# Two Helices Across a Tryptophan: A Minibinder on a DsrE Family Protein

The target is a DsrE family protein from Acidithiobacillus, and the sequence shown may be only one domain of it. The binder is a minibinder of 66 residues.

Target sequence: MHWTILIKSHPDAHGNPVLQGLRVAAAACADGVEISLFLAEEAALLALHTEALSERQRVHHDLMAEIQELGVAIHVIGFEWLQEAKGQTLRPGIQIASMKTLVRQMKLSDQVITL

Starting binder sequence: NELVIDLRKYAGESDHDVNAKVARAMKDHLKRYGPFTPVVISDDKELAAEVKYEVEFFAREMQASQ

Co-folded model of the target and the binder:
């Protein structure tokens, strides 16, 4: 069983939707679901190899590292644009993707979750 | 002011390479001419719409961070 989890919300958005998505990924992975996680739009900022801008973002980064250790593939869409805008590199293990990659993975998945 | 993005000249290149080249061109155009309207030309209408969306979104992000 495969799920695609797409996180688009800003890391500091009200209600902490990034955290909810990461927790779903961790819980589903622990229950034997294969997870492909995509960071896009404002959430793509979490893929950058920078210090956390807040305690909330530090928690996001720590949980991302934990789910990567569990075998969850984390992808970023729009890194080429962020690289031009911010001059930063990717965090280890994150894969560059495109909208085509996302669509292909969604077609292969049993569930698609967007936050 | 318009930025014309003719994807036909990138035929055969990977999505990553195309996106990187377009992102560079967009950054250069923003620095020289400021805000712009993207015009994307492609034989693949779905690719054109995707690239236009990304350009518009990240152009706004680049300007907001300035």
């Amino acid at each position: 069983m495969h799920w695609t989890i797409l996180i688009k919300s800003h890391p500091d958005a009200h209600g902490n939707p990034v955290l909810q998505g990461l927790r779903v990924a961790a819980a589903a992975c622990a229950d034997g679901v294969e997870i492909s996680l995509f960071l896009a739009e404002e959430a793509a900022l979490l893929a950058l190899h920078t210090e956390a801008l807040s305690e909330r973002q530090r928690v996001h980064h720590d949980l991302m590292a934990e789910i990567q250790e569990l075998g969850v593939a984390i992808h970023v869409i729009g890194f080429e644009w962020l690289q031009e805008a911010k001059g930063q590199t990717l965090r280890p293990g994150i894969q560059i993707a495109s909208m085509k990659t996302l669509v292909r993975q969604m077609k292969l998945s049993d569930q698609v979750i967007t936050l | 002011n318009e930025l014309v993005i003719d994807l036909r000249k990138y035929a055969g290149e990977s999505d990553h390479d195309v996106n990187a080249k377009v992102a560079r061109a967009m950054k250069d155009h923003l620095k020289r001419y400021g805000p712009f309207t993207p015009v994307v030309i492609s034989d693949d209408k779905e690719l054109a719409a995707e690239v236009k969306y990304e350009v518009e979104f990240f152009a706004r992000e680049m300007q907001a961070s300035q």

## The site

The binder met the target with two helices. Between them lay the target's Trp81, a broad aromatic surface touched from both sides. In the starting design, Val22, Ala23 and Met26 of the binder's first helix rested against it, as did Val55 and Phe58 of the second.

Charge surrounded this center. The target's Glu80 and Glu84 ran beside the binder's first helix, where His16, Arg24 and Lys27 met them. The target's Glu41 and Glu42 lay near the far end of the second helix. Two target lysines marked other edges: Lys100, paired with the binder's Asp15, and Lys86, next to the small Ala85. Target residues Ser98 and Met99 completed the site near the binder's Glu50.

Every structure and every binding outcome described here was computed from models, not measured, and should be read as a prediction.

Each candidate below was compared with the template, meaning the best design so far. A candidate that was predicted to improve on it became the new template, and the mutations of any other were dropped.

## Both helices over Trp81

The opening candidate carried two mutations on the second helix, Phe57 to Tyr and Phe58 to Trp. Phe57 had lain against the target's Glu41 and Glu42, and Phe58 against Gly78, Trp81 and Leu82. The pair outperformed the starting design in silico by a wide margin and became the template. Trp58 now covered Trp81, Leu82 and Ala85, while Tyr57 made only a glancing contact with Glu42. The larger aromatic surface of Trp probably suited this patch, but the two mutations were not separated.

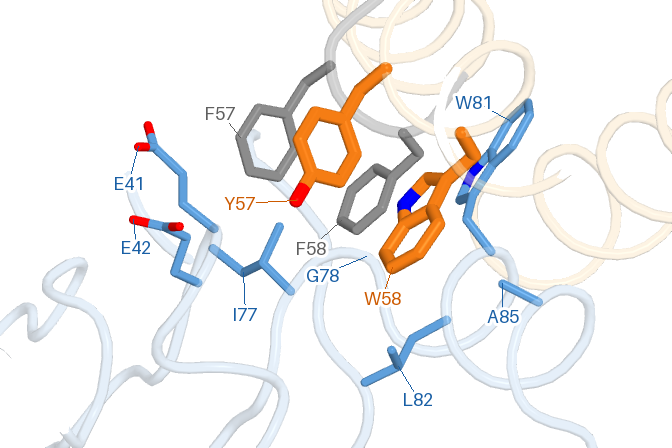
Close-up of Phe58 to Trp and Phe57 to Tyr, with the old side chains in gray, the new ones in orange and target residues, including Glu41, Glu42, Trp81, Leu82 and Ala85, in blue. In every panel, a dashed line is a polar contact in that particular model; the text follows the consensus of the predictions, so the two can differ.

The next candidate joined Ala23 to Glu, on the first helix, with Glu54 to Asp, on the second. Ala23 had touched the target's Trp81 and Glu84, and Glu54 had rested on Trp81. This was a far poorer predicted binder, and the template stood. The model gave no reliable placement of the altered complex, so there were no new contacts to read. Glu is much bulkier than Ala, and crowding at position 23 is one possible cause, though the result belongs to the pair.

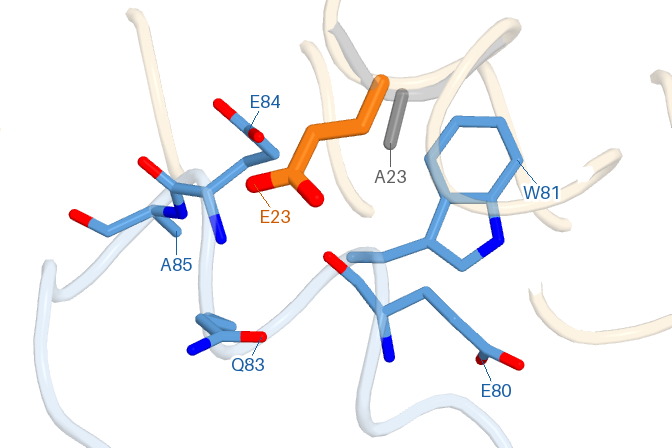
Close-up of Ala23 to Glu, laid onto the earlier design's pose, with target residues Glu80, Trp81, Gln83, Glu84 and Ala85.

Glu61 to Tyr came next, near the end of the second helix. In the template, Glu61 had no lasting contact with the target. The mutation brought a plain predicted gain and was carried forward. Tyr61 settled against the target's Ala85 and Lys86 and formed a hydrogen bond with Lys86. A large aromatic side chain with a polar hydroxyl plausibly used a surface that Glu had left empty.

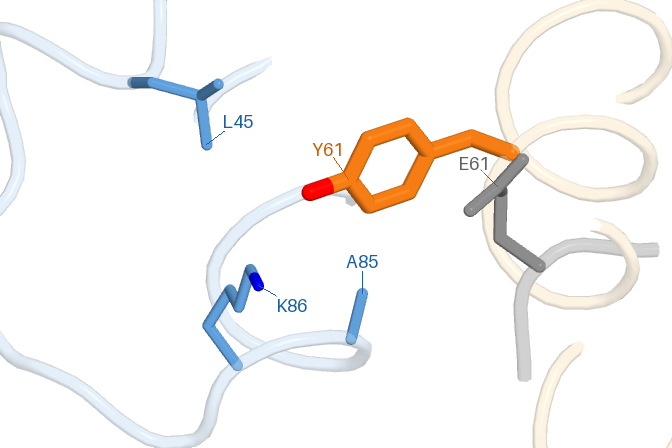
Close-up of Glu61 to Tyr, with target residues Leu45, Ala85 and Lys86.

Another candidate changed Glu54 to Gln, a side chain of similar size without the negative charge. Glu54 had rested on the target's Trp81. The candidate came out ahead in the prediction, and Gln54 joined the template. Its contact with Trp81 was of the same kind as before, so the contacts alone do not explain the gain. Losing a charge beside a largely non-polar aromatic surface may have helped.

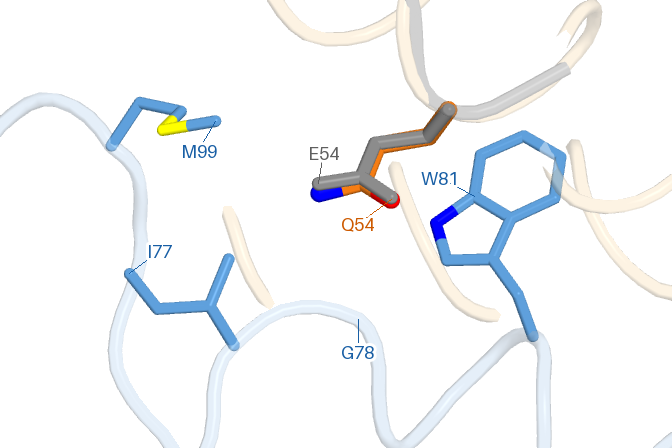
Close-up of Glu54 to Gln, with target residues Ile77, Gly78, Trp81 and Met99.

## The edge at Ala85 and Lys86, with a return to Trp81

The template's Tyr61 now touched the target's Leu82, Ala85 and Lys86. One candidate put Glu back at this position, as Tyr61 to Glu. It was predicted to bind worse, and Tyr61 stayed. Glu61 held no stable contact with the target, despite the positive charge of Lys86 nearby. The loss of the aromatic surface is the likeliest reason.

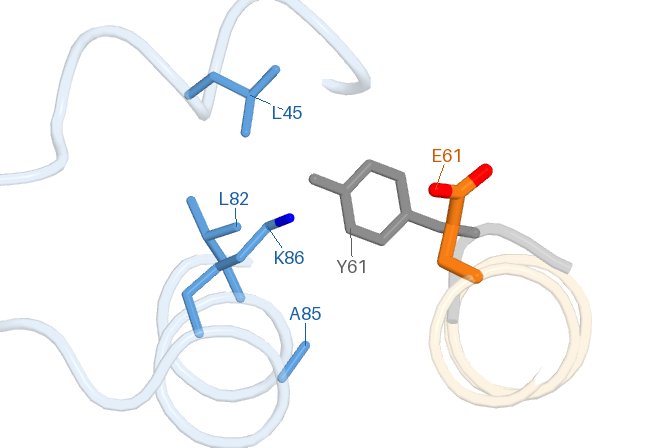
Close-up of Tyr61 to Glu, with target residues Leu45, Leu82, Ala85 and Lys86.

On the first helix, Ala23 to Ile was then modeled alone. Ala23 lay against the target's Trp81, and Ile would have offered more non-polar surface there. The candidate fell far behind in the prediction, and the template was kept. Again the complex had no dependable modeled pose. Because Ile is non-polar, charge cannot be blamed; its extra bulk probably did not fit.

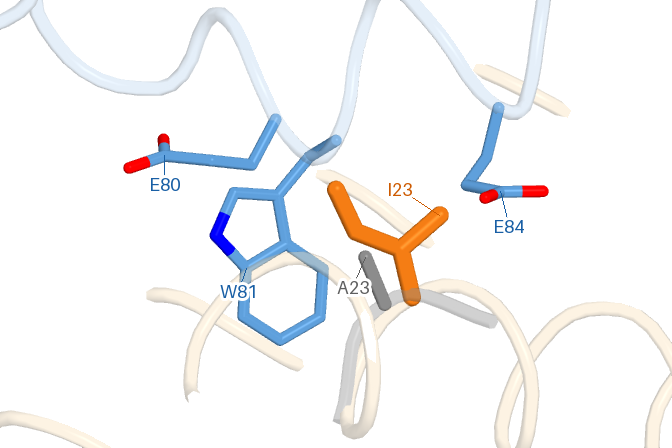
Close-up of Ala23 to Ile, laid onto the earlier design's pose, with target residues Glu80, Trp81 and Glu84.

Tyr61 to Asp tested a shorter acid in place of the ring that covered Leu82, Ala85 and Lys86 on the target. It underperformed in silico by a wide margin and was dropped. Asp61 made no lasting contact, and the binder's Trp58 also lost its contact with the target's Glu41. A small, charged side chain probably could not replace the surface of Tyr.

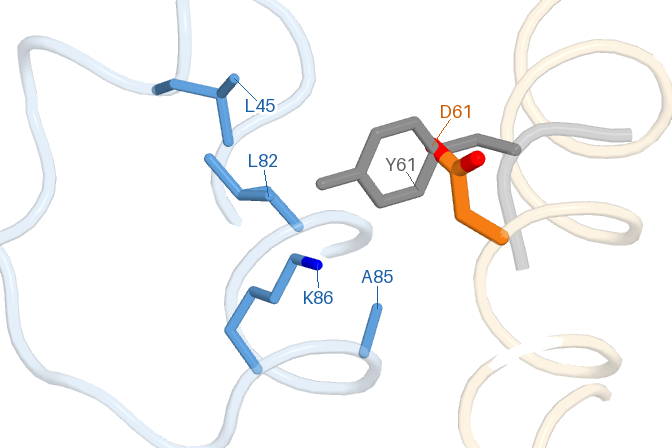
Close-up of Tyr61 to Asp, with target residues Leu45, Leu82, Ala85 and Lys86.

## From the Met99 corner to the acidic flank

Glu50, on the second helix, touched the target's Ser98 and Met99, and its side chain formed a hydrogen bond with the backbone of Met99. One candidate carried Glu50 to Phe. The prediction was a large loss, and Glu50 remained. Phe50 lay against the target's Ile77, Met99 and Val103, so it gained non-polar contact. But Phe has no polar group in its side chain to replace the hydrogen bond, which may be why the exchange failed.

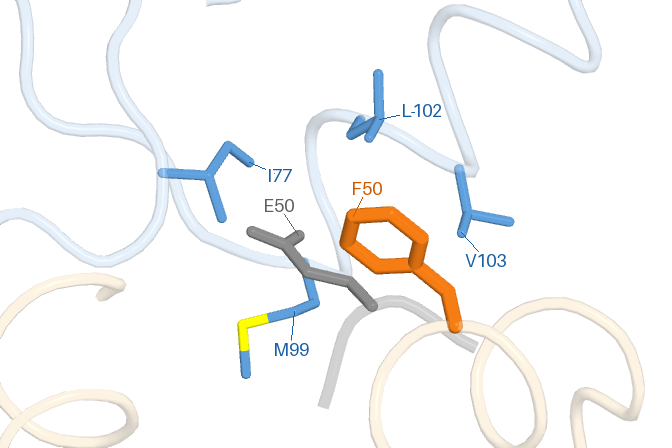
Close-up of Glu50 to Phe, with the old binder laid onto the new pose and target residues Ile77, Met99, Leu102 and Val103.

Arg24 to Lys exchanged one positive side chain for another on the first helix. Arg24 rested against the target's Glu84 and formed a salt bridge with it. The two designs were roughly level in the prediction, and the template kept Arg24. Lys24 still touched Glu84, although the salt bridge was no longer modeled. Keeping a positive charge near an acid probably mattered more than which base supplied it.

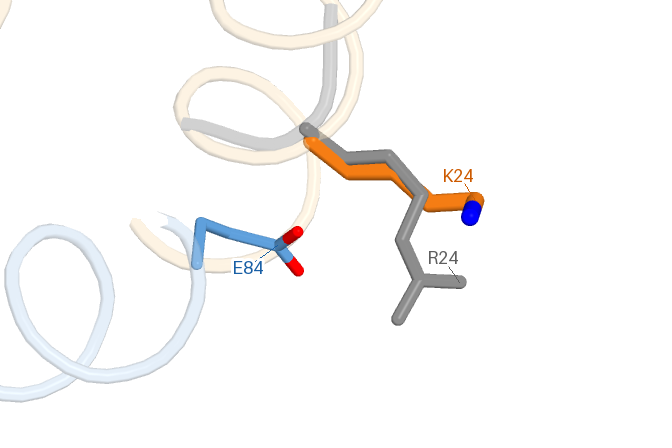
Close-up of Arg24 to Lys, with target residue Glu84.

Tyr61 to Ile returned to the contact with the target's Leu82, Ala85 and Lys86, this time with a non-polar side chain that has no ring. It was a far poorer predicted binder, and Tyr61 was retained. Ile61 found no settled contact with the target. Being non-polar was evidently not enough in the model; the larger aromatic side chain seemed to be needed.

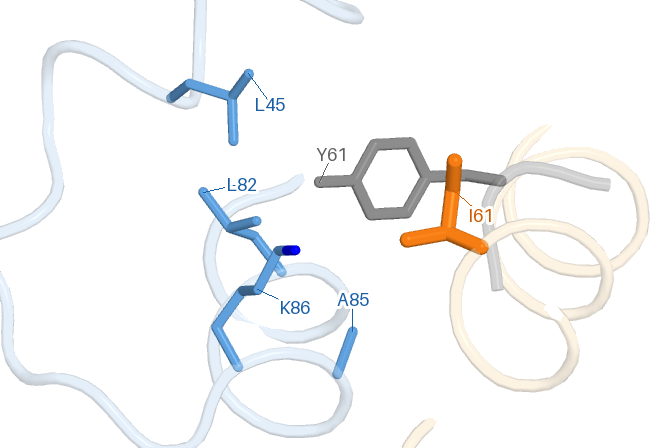
Close-up of Tyr61 to Ile, with target residues Leu45, Leu82, Ala85 and Lys86.

## The first helix along Glu80 and Trp81

The next candidate combined His16 to Ser with Ala20 to Lys. His16 had touched the target's Glu80 and Ile96 and formed a hydrogen bond with Glu80; Ala20 had also rested on Glu80. The pair came out behind in the prediction, and neither mutation was kept. Ser16 scarcely reached Glu80, while Lys20 stayed against it without a modeled salt bridge. The shorter Ser probably gave up useful contact, but the pair does not show how much each mutation cost.

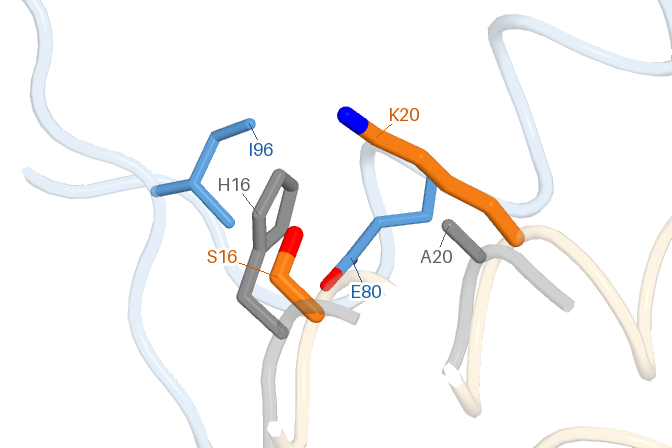
Close-up of His16 to Ser and Ala20 to Lys, with target residues Glu80 and Ile96.

Asn19 lay against the target's Glu80 and Trp81 and formed a hydrogen bond with Trp81. The candidate here was Asn19 to Glu. It was predicted to bind far worse, and Asn19 stayed. Glu19 moved to the target's Ser98 and Met99, with its side chain bonded to the backbone of Met99, while its own backbone formed a hydrogen bond with Trp81. Meanwhile, the binder's Arg24 lost its contacts with Glu84. Repulsion between Glu19 and the target's Glu80 is a plausible cause.

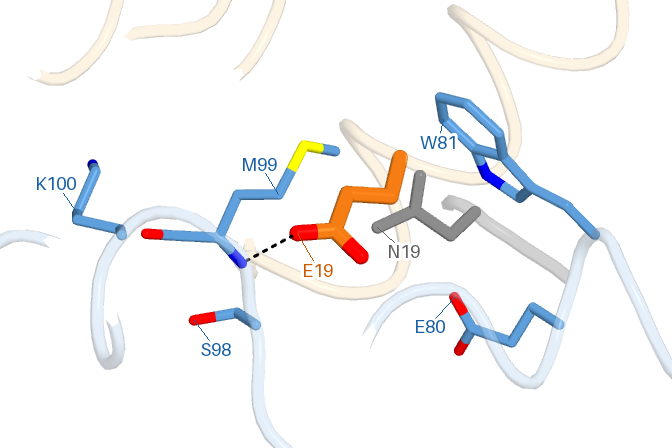
Close-up of Asn19 to Glu, with target residues Glu80, Trp81, Ser98, Met99 and Lys100.

Ala23 to Lys placed a long, positive side chain where Ala had touched Trp81, with the target's acidic Glu84 nearby. The candidate underperformed in silico by a wide margin, so Ala23 remained. No trustworthy pose emerged. Any attraction to Glu84 did not rescue the design, and size is again the simplest explanation.

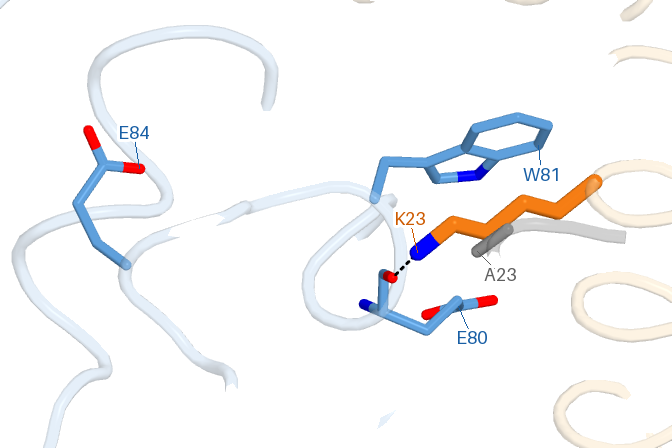
Close-up of Ala23 to Lys, with target residues Glu80, Trp81 and Glu84.

## The center of the interface

Gln54, now part of the template, rested on the target's Trp81. One candidate changed Gln54 to Val, which is smaller and non-polar. It proved a far poorer predicted binder and was set aside. Val54 still touched Trp81, so that contact does not account for the loss. Elsewhere, Glu50 lost its hydrogen bond to Met99, and the binder's Asp44 lost a salt bridge with the target's Lys100. The lost length and polarity of Gln may have contributed.

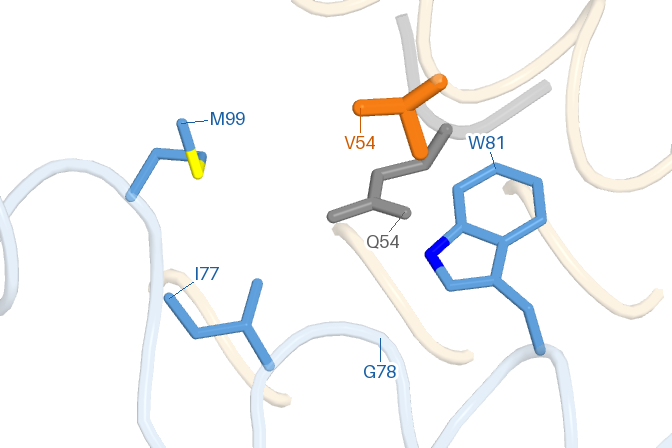
Close-up of Gln54 to Val, with target residues Ile77, Gly78, Trp81 and Met99.

Asn19 to Gln and Val55 to Leu were modeled together, one on each helix. Asn19 touched the target's Glu80 and Trp81, with a hydrogen bond to Trp81, and Val55 lay against Trp81. The pair was a better predicted binder and became the template. Both new residues kept the same kinds of contact as the old. Each side chain was slightly larger with its polarity preserved, which may have improved the fit, but the gain cannot be assigned to either one.

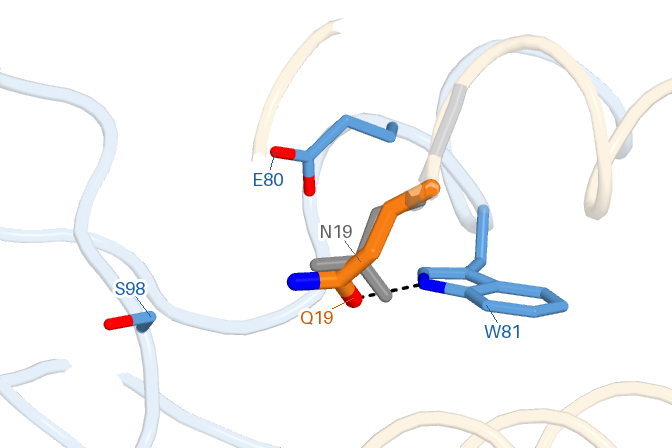
Close-up of Asn19 to Gln, with target residues Glu80, Trp81 and Ser98.

## The Lys100 corner and the outer contacts

Asp15, on the first helix, formed a salt bridge with the target's Lys100. A candidate with Asp15 to Lys reversed that charge. It came out behind in the prediction, and Asp15 was kept. Lys15 now sat close to Lys100, and Asp44 also lost its salt bridge with that target residue. Repulsion between two positive charges is the likely reason.

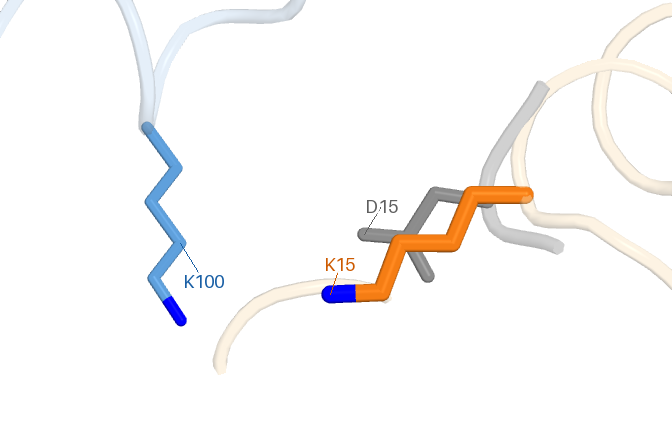
Close-up of Asp15 to Lys, with target residue Lys100.

Gln19 to Thr was paired with Tyr53 to Ile. Gln19 touched the target's Glu80 and Trp81 and was hydrogen-bonded to Trp81; Tyr53 was hydrogen-bonded to Glu41 and lay against Met99. The candidate was predicted to bind far worse, and both mutations were dropped. Thr19 kept its contacts but not the hydrogen bond, while Ile53 lost all lasting contact with the target. Ile cannot form the side-chain hydrogen bond that Tyr can, yet the shares of the two mutations remain unknown.

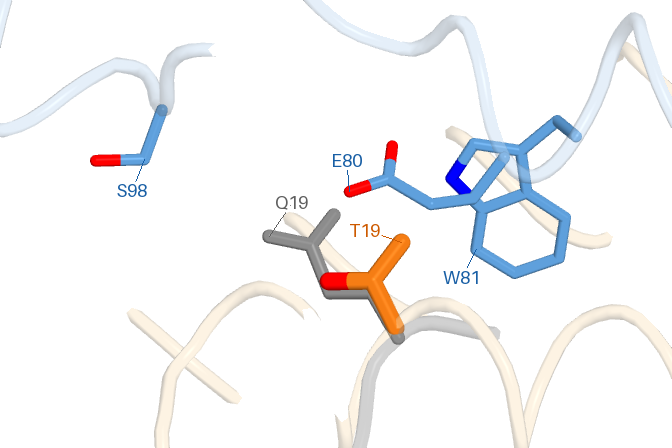
Close-up of Gln19 to Thr, with target residues Glu80, Trp81 and Ser98.

Tyr57, in the template since the opening candidate, rested on the target's Glu41, and its side chain was hydrogen-bonded to the backbone of Glu42. Tyr57 to Lys set a positive charge among these acids. The result was a predicted loss, and Tyr57 stayed. Lys57 did form a salt bridge with Glu41, but the former contacts were gone. The new charge pair apparently did not repay the loss of the aromatic, polar Tyr.

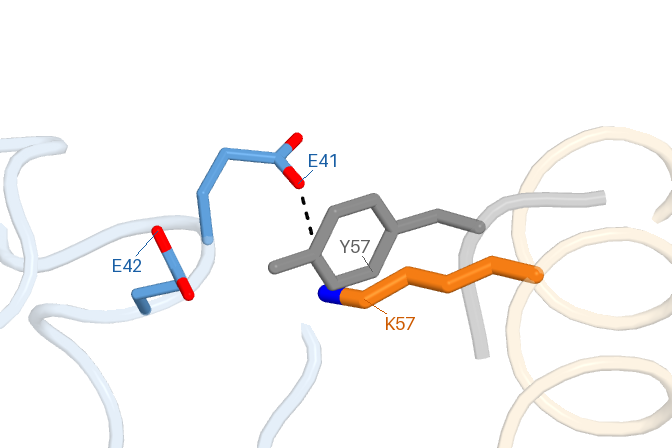
Close-up of Tyr57 to Lys, with target residues Glu41 and Glu42.

A further candidate joined Gln19 to Asn with Met62 to Glu. Gln19 held its place against the target's Glu80 and Trp81, with the hydrogen bond to Trp81, and Met62 lay against Ala85. The pair was predicted to bind worse, and the template was unchanged. Asn19 and Glu62 kept the same kinds of contact as their predecessors, so the contacts at these positions do not explain the result. A charge replacing non-polar Met beside Ala85 may have been unfavorable, but the pair leaves this open.

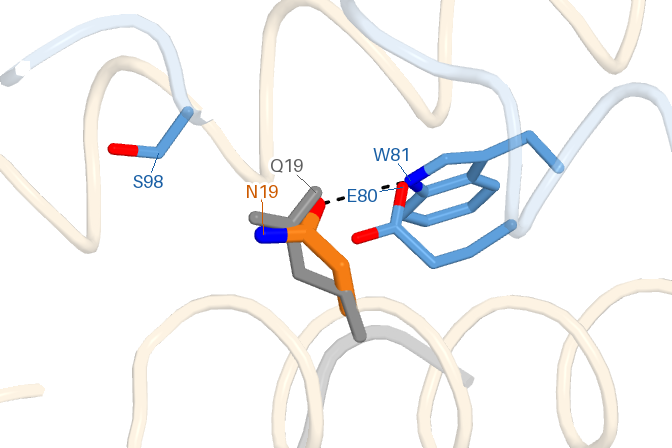
Close-up of Gln19 to Asn, with target residues Glu80, Trp81 and Ser98.

## The finished interface

The best design overall was the template that carried Asn19 to Gln, Glu54 to Gln, Val55 to Leu, Phe57 to Tyr, Phe58 to Trp and Glu61 to Tyr. It was predicted to bind far better than the starting design, with a confidently modeled interface. Whether it binds in reality is unknown.

Final binder sequence: NELVIDLRKYAGESDHDVQAKVARAMKDHLKRYGPFTPVVISDDKELAAEVKYQLEYWARYMQASQ

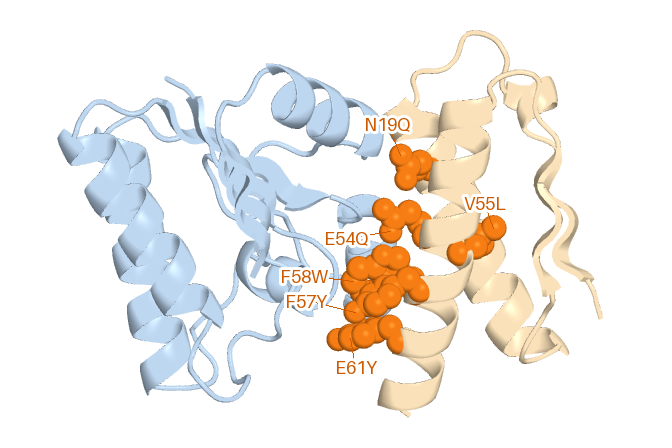
The whole final complex, with the target in pale blue, the binder in pale orange and the side chains that differ from the start shown as orange spheres.

## What this target wants from a binder

The predictions favor two helices closing over the target's Trp81, with different demands on each side. On the first helix, position 23 should stay small: Ile and Lys each brought a large predicted loss, and Glu failed as part of a pair. Facing Trp81 from the second helix, position 54 favored Gln, which is polar and uncharged. Glu was poorer and Val much poorer. Leu55 came in with Gln19, so its own value is unproven.

Aromatic side chains suited the outer part of the second helix. Tyr61 was favored over Glu, Asp and Ile beside Ala85 and Lys86, and Tyr57 over Lys beside Glu41 and Glu42. Trp58 belongs to the same picture, but it was only modeled arriving together with Tyr57. Tyr53 and Met62 are reasonable to keep, though each was changed only alongside another residue.

Charge should answer the target's own. An acid at position 15 suited Lys100, and a base at position 24 suited Glu84, with Arg and Lys about equal. Near Glu80, position 19 favored a neutral amide over Glu; the choice between Gln and Asn is unsettled. Keeping His16 and Ala20 is also prudent, since changing them together brought a predicted loss. At position 50, Glu was favored over Phe, probably for its hydrogen bond to the backbone of Met99.

The things to avoid are bulk at position 23, an acid facing Glu80, a base facing Lys100, and the assumption that more non-polar surface or a new salt bridge will make up for a well-placed polar or aromatic contact.